# Substitutions in a nanobody against a RelE/ParE family toxin

The target was a type II toxin-antitoxin system RelE/ParE family toxin.

Target sequence: MVLTLIKAPQAEADLIDIWLYVAEDQPVNADRLLDQLHEAAHLIAETPKMGVIRPSLGSDIRSFPVGNYILYYRIKSETLELVRVLSASRDVDSLNWWV

Starting nanobody, numbered sequentially: QVQLQESGGGLVQPGGSLRLSCAASGFTISTRTMGWFRQAPGKEREFVAASISLIGYTNYADSVKGRFTISTDNAKNTVYLQMNSLNSGDTAVYYCAAPWYIRGEAYRPSDYAYWGQGTQVTVSS

Structure prediction before any mutation:
Amino acid sequence: MVLTLIKAPQAEADLIDIWLYVAEDQPVNADRLLDQLHEAAHLIAETPKMGVIRPSLGSDIRSFPVGNYILYYRIKSETLELVRVLSASRDVDSLNWWV
Amino acid sequence: QVQLQESGGGLVQPGGSLRLSCAASGFTISTRTMGWFRQAPGKEREFVAASISLIGYTNYADSVKGRFTISTDNAKNTVYLQMNSLNSGDTAVYYCAAPWYIRGEAYRPSDYAYWGQGTQVTVSS
């Protein structure tokens, strides 16, 4: 069973920010990075429990690393919700995960 | 759910003009690459135009440069294709498309995840 992949508004904003940041150097590298993040999100949608459970960030939050970035997501009944996409060096405990 | 719906196609004389519309739902067009493609009978779907409203970027196929203009109305979440100086080579089904995420290089059909149903444009005497 493959869950339907959706993106929370914060994850959409994260992806735009990543793209804009990387594209300042070379736009083709930004496109490639987002391709990698998208491919990983699709793999998670096929096997949703493959990510690491992150209880300190909130119930139902899991993480999956992709290069220098981490996908944060929730498993809902028929959907995989991408909640955030953040640099691996980011202090995630200071963020608001409520939304 | 992402949905794209084209409209504005029809029959037009050579040298005439048409404006195609693509209404989008399920995402905000201003933060996504939006593209127009076309497919003539027996041919592969080919790139026409793309825009990224957020950064003011537009790109056109050589065959339509100077004649076609892509634009957006962010308040209506709608992208347009103004087609001027139409000729018989422009006869095709026109498709609106969007990738899953923002892309700088988005001229191949494989770069796009979501497609409208298409609208027929016919240029004939």

All structures and binding effects were computed rather than measured.

## I102V/G104N

The first variant altered the binder's CDR3, where Ile102 rested against target Trp19 and Gly104 made a backbone hydrogen bond to target Asp31. Introducing I102V/G104N was predicted to lower binding, so the starting design remained the parent sequence. Val102 still met Trp19, while Asn104 kept the hydrogen bond and reached target Pro27. These contacts did not explain the decline.

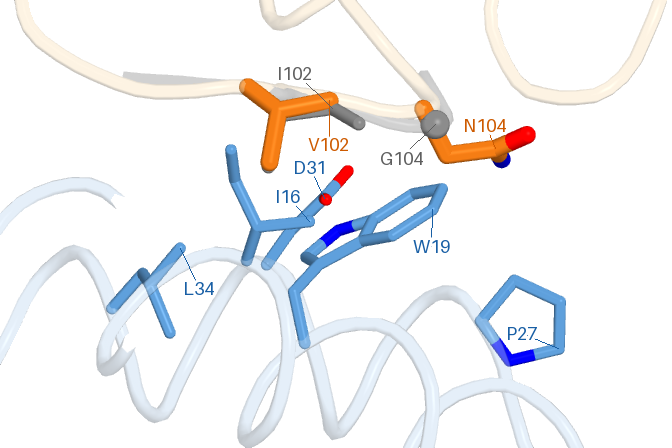
I102V/G104N near target Ile16, Trp19, Pro27, Asp31 and Leu34, with old side chains gray, new ones orange and target residues blue. Each close-up shows one of several predicted models, with close polar atoms joined by dashes; the description keeps to bonds found in a majority of the models.

## L54A

L54A shortened a CDR2 leucine that only grazed target Ile16 and Leu20. The variant was a weaker predicted hit than the parent sequence. Ala54 made no consistent contact, suggesting that even the leucine's marginal hydrophobic contact had been useful.

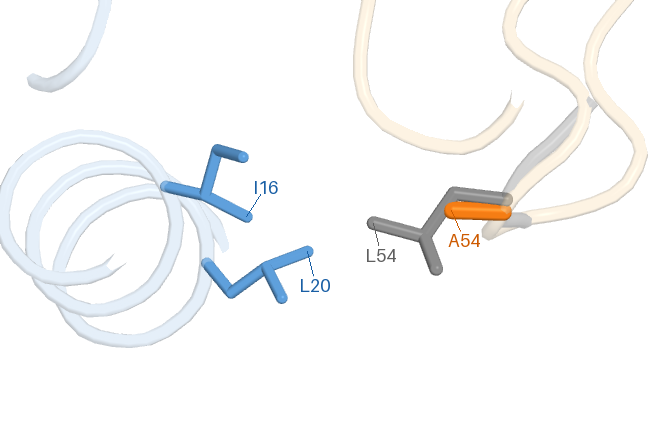
L54A beside target Ile16 and Leu20.

## T31G/E105Y

In CDR1, Thr31 lay against target Ile16, while Glu105 in CDR3 made a backbone hydrogen bond to target Asp31. With T31G/E105Y, modelling indicated that binding would probably improve, and the variant became the parent sequence.

Gly31 only brushed target Glu12 and Ile16, but Tyr105 kept the backbone bond and covered target Pro27 and Val28. Binder Leu54 also settled against target Leu20. An aromatic ring plausibly suited the nonpolar patch better than a carboxylate near Asp31 had, although neither substitution was tested alone.

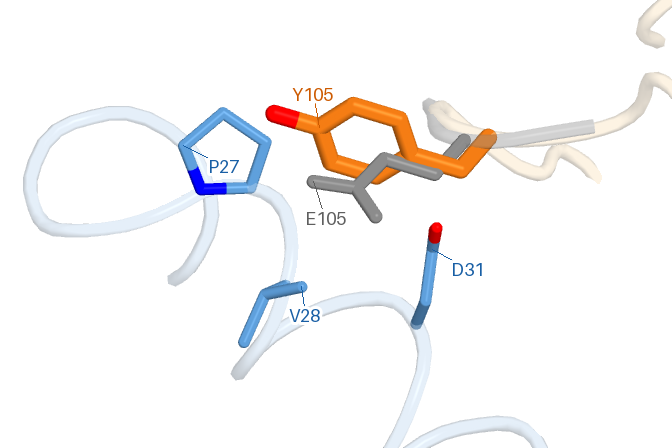
E105Y with target Pro27, Val28 and Asp31.

## I55W/I102D

Binder Ile55 and Ile102 both leaned on target Trp19. Introducing I55W/I102D was predicted to lower binding sharply, and no reliable bound arrangement emerged. Extra bulk at 55, a charge against the target's indole ring, or both may have disrupted this hydrophobic cluster.

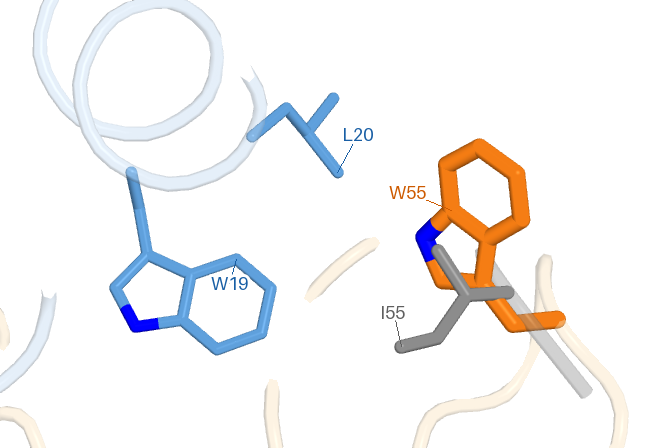
I55W laid onto the parent sequence's pose, with target Trp19 and Leu20.

## W100E

W100E replaced a CDR3 tryptophan that contacted target Leu5, Lys7, Leu15 and His38 and made a backbone hydrogen bond to Lys7. This binder was a stronger predicted hit than the parent sequence and took its place.

Glu100 retained the backbone bond and lay against target His42, hydrogen-bonding to it. Binder Arg32 also no longer sat close to the similarly charged Lys7. An acidic side chain probably complemented the lysine and histidines well enough to outweigh the lost hydrophobic packing.

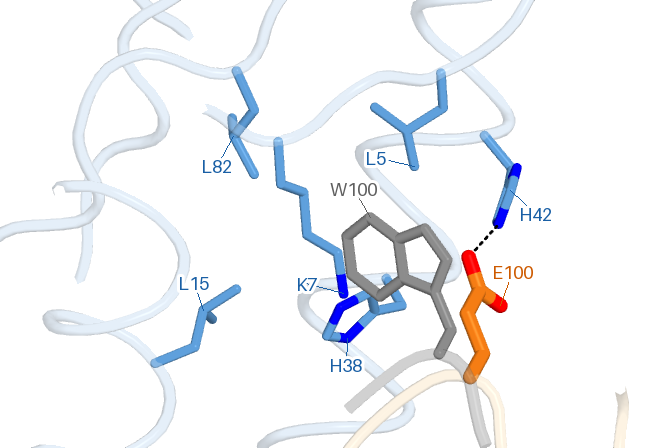
W100E among target Leu5, Lys7, Leu15, His38, His42 and Leu82.

## P99A/D111N

Neither Pro99 nor Asp111 in CDR3 touched the target consistently. With P99A/D111N, binding was expected to be severely compromised.

The new residues made no lasting contact either, yet the interface shifted. Binder Arg32 lost its salt bridge to target Glu12, and binder Ile52 left target Trp19. Binder Leu54 traded target Leu20 for Ile16, while binder Ile55 picked up Leu20. An indirect effect through loop shape seemed plausible.

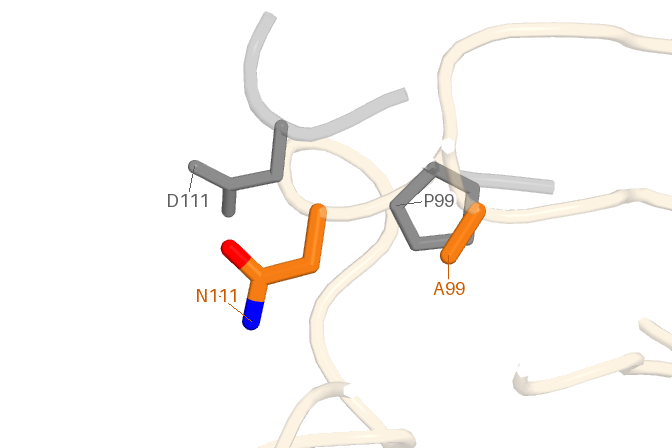
P99A/D111N, with no target residue near enough to be drawn.

## Y105T

Binder Tyr105 covered target Pro27 and Val28 and made a backbone hydrogen bond to target Asp31. Introducing Y105T lowered predicted binding. Thr105 kept that bond and added another to Asp31, but gave up the packing. Here, nonpolar contact appeared to be worth more than an extra hydrogen bond.

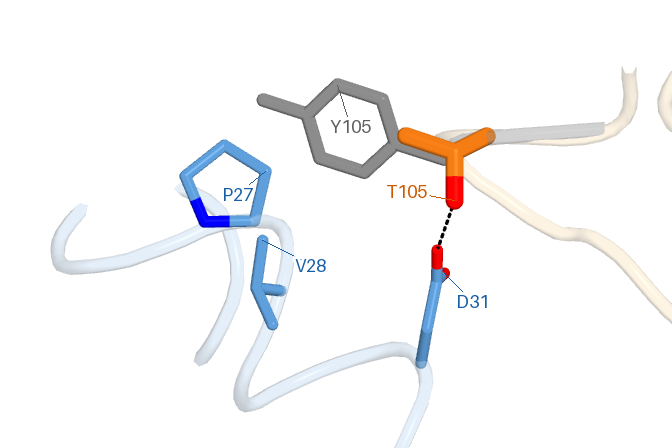
Y105T beside target Pro27, Val28 and Asp31.

## D111N

D111N alone neutralized the binder aspartate that had no stable contact with the target. The variant was a much weaker predicted hit than the parent sequence. Asn111 likewise stayed out of contact, but the nanobody adopted a different pose. Direct contacts offered no explanation, though the aspartate may have helped organize CDR3.

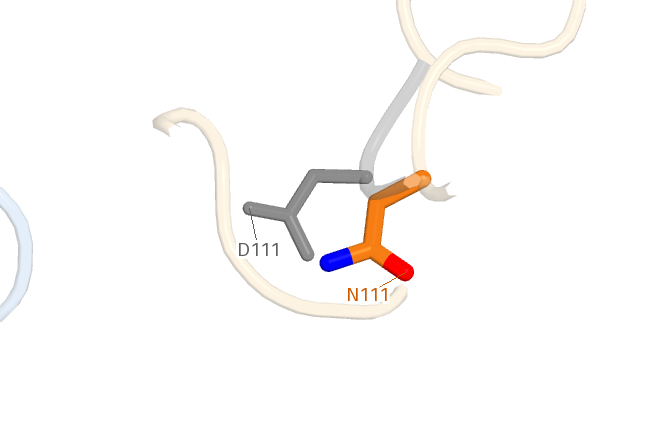
D111N with the old binder laid onto the new pose and no target residue close enough to draw.

## I55Y/R103S

Binder Ile55 touched target Trp19, while binder Arg103 lay along target Asp31 and formed a salt bridge with Asp35. With I55Y/R103S, the computation suggested that binding would be badly compromised. The variant could not be placed with confidence. Serine could not replace the salt bridge, and tyrosine may have crowded Trp19, but their effects were not separable.

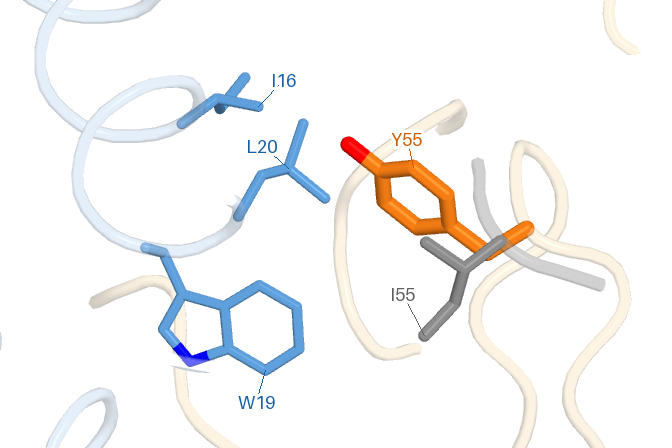
I55Y laid onto the parent sequence's pose, with target Ile16, Trp19 and Leu20.

## Y101F/R103P

Binder Tyr101 nestled against target Leu34, Asp35 and His38 and hydrogen-bonded to Asp35, the salt-bridge partner of binder Arg103. Introducing Y101F/R103P was predicted to reduce binding greatly, and no dependable complex was obtained. The substitutions removed both the hydroxyl and the positive charge that had engaged Asp35, a likely cause. Proline may also have distorted the loop.

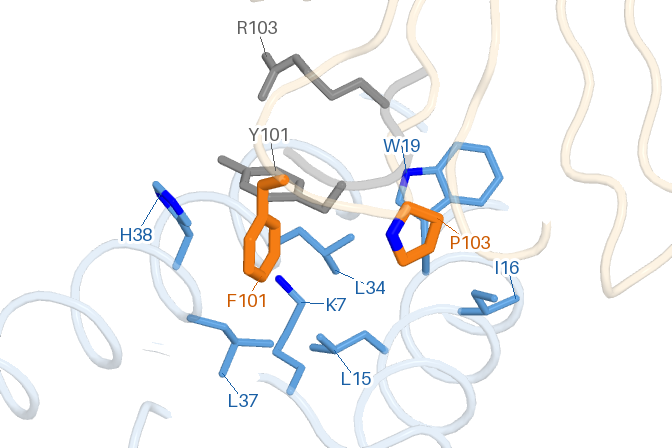
Y101F/R103P with target Lys7, Leu15, Ile16, Trp19, Leu34, Leu37 and His38.

## E100Y

E100Y put an aromatic ring where binder Glu100 had hydrogen-bonded to target His42 and made a backbone bond to target Lys7. The result was a far weaker predicted hit than the parent sequence.

Tyr100 kept the backbone bond but contacted target His38 in place of His42, and binder Tyr101 lost its packing against target Asp35. As with tryptophan, a ring seemed to suit this polar site less well than a carboxylate.

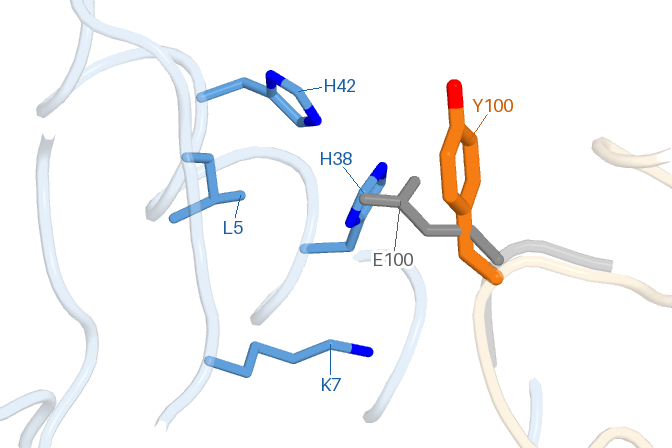
E100Y near target Leu5, Lys7, His38 and His42.

## I55V/E100Q

Binder Ile55 rested on target Trp19, and binder Glu100 engaged target Lys7 and His42. With I55V/E100Q, binding was expected to suffer heavily.

Val55 only skimmed target Trp19 and Leu20, and Gln100 scarcely reached Lys7 and His42. Because glutamine resembles glutamate but is neutral, the result fitted a role for charge at 100. The shorter side chain at 55 could equally have contributed.

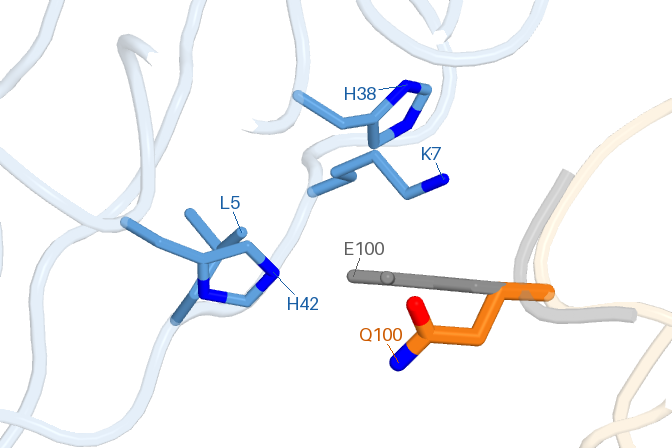
E100Q near target Leu5, Lys7, His38 and His42.

## G31S/Y101G

Binder Gly31 lightly touched target Ile16, whereas binder Tyr101 engaged target Leu34, Asp35 and His38. Introducing G31S/Y101G caused a large drop in predicted binding and left the pose uncertain. Losing the tyrosine's ring and hydroxyl was the likelier cause, although the serine's effect was not isolated.

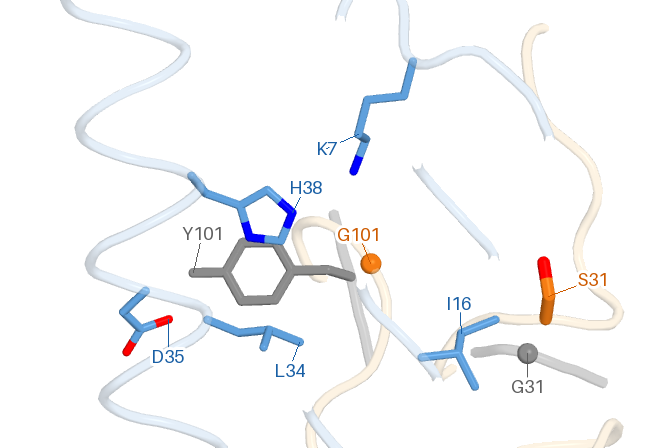
G31S/Y101G with target Lys7, Ile16, Leu34, Asp35 and His38.

## G31N/Y105D

G31N/Y105D replaced the binder glycine bordering target Ile16 and the tyrosine covering target Pro27 and Val28. This variant was a weaker computed hit than the parent sequence.

Asn31 packed against Ile16, but Asp105 kept only the backbone bond to target Asp31, and binder Glu100 lost its backbone bond to target Lys7. These losses, perhaps with repulsion between the two aspartates, apparently outweighed the new contact.

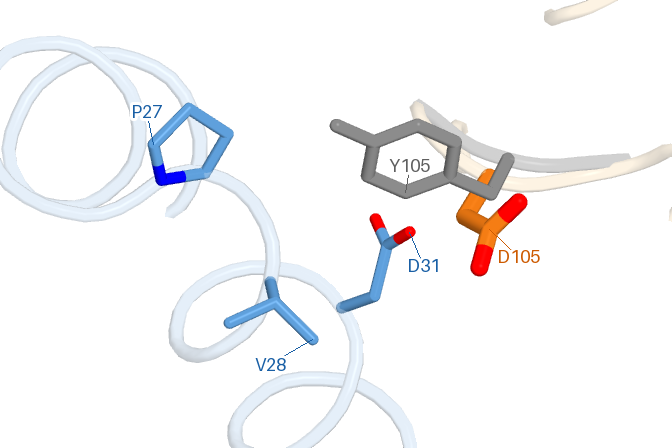
Y105D beside target Pro27, Val28 and Asp31.

## I29V/Y105R

Ile29 in CDR1 had no persistent target contact, while binder Tyr105 lay over target Pro27 and Val28. With I29V/Y105R, modelling indicated that binding would probably be compromised.

Val29 remained out of contact, and Arg105 kept the backbone bond to target Asp31 without forming a salt bridge. Lost ring packing was again a reasonable explanation, though an effect of Val29 could not be excluded.

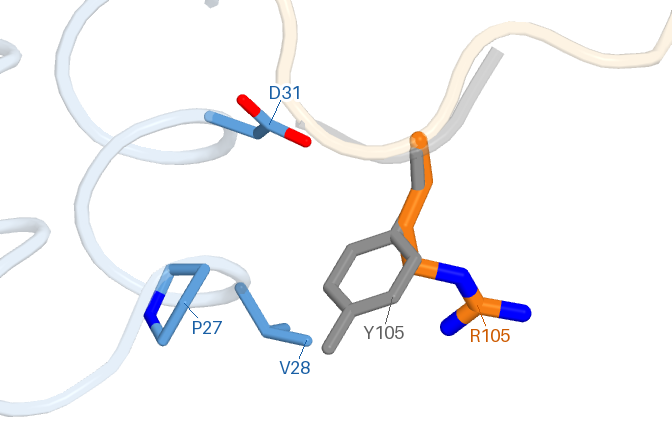
Y105R beside target Pro27, Val28 and Asp31.

## P99A/G104L

Binder Pro99 made no regular contact, and binder Gly104 offered only a backbone hydrogen bond to target Asp31. Introducing P99A/G104L was predicted to raise binding, and both substitutions were carried forward.

Ala99 stayed off the target, while Leu104 kept the bond and reached target Trp19 and Pro27. Binder Arg103 gained a salt bridge to Asp31, although binder Ile52 left Trp19 and binder Arg32 again approached target Lys7. Leucine may have bridged the two nonpolar rings better than the earlier asparagine, which reached Pro27 but not Trp19. A contribution from Ala99 remained possible.

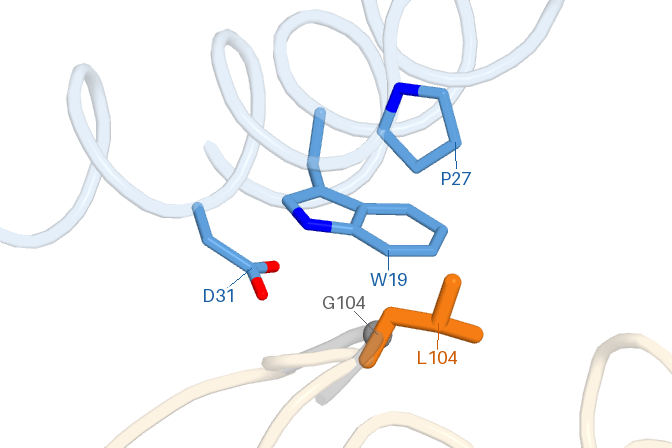
G104L with target Trp19, Pro27 and Asp31.

## T31G/P99A/W100E/G104L/E105Y

The best design combined these substitutions. Its predicted binding was far better than that of the starting nanobody, and its interface was modelled with confidence.

Final sequence: QVQLQESGGGLVQPGGSLRLSCAASGFTISGRTMGWFRQAPGKEREFVAASISLIGYTNYADSVKGRFTISTDNAKNTVYLQMNSLNSGDTAVYYCAAAEYIRLYAYRPSDYAYWGQGTQVTVSS

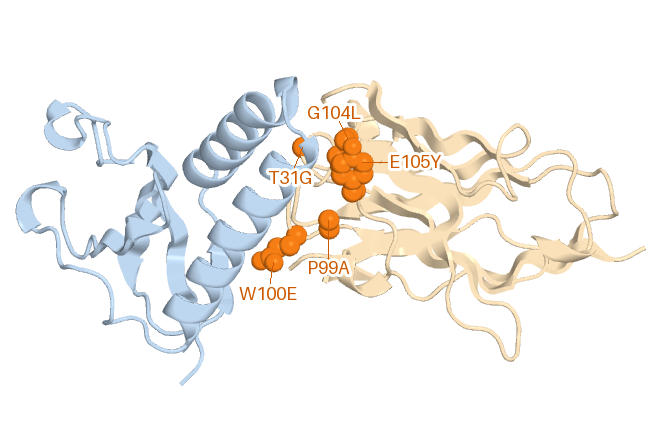
The final complex, with the target pale blue, the binder pale orange and side chains that differ from the start as orange spheres.

## What the target wanted from a binder

The predictions favored an interface carried mainly by CDR3. Its polar side called for glutamate at 100 near target Lys7 and His42, tyrosine at 101 against target Leu34, Asp35 and His38, and arginine at 103 pairing with target Asp31 and Asp35. From CDR1, Arg32 added a salt bridge to target Glu12.

Around target Trp19, Leu20 and Pro27, the favored binder side chains were aliphatic: Leu54, Ile55, Ile102 and Leu104. An aromatic residue at 105 covered target Pro27 and Val28, while positions 104 and 105 made backbone hydrogen bonds to Asp31.

The predictions disfavored trimming binder Leu54, placing a ring at 100, removing the ring at 105, or neutralizing Asp111 despite its lack of target contact. On the less direct evidence of paired substitutions, they also argued against bulky aromatics at 55, an acid at 102, shortening either of those isoleucines, and giving up the side chains that engaged target Asp35.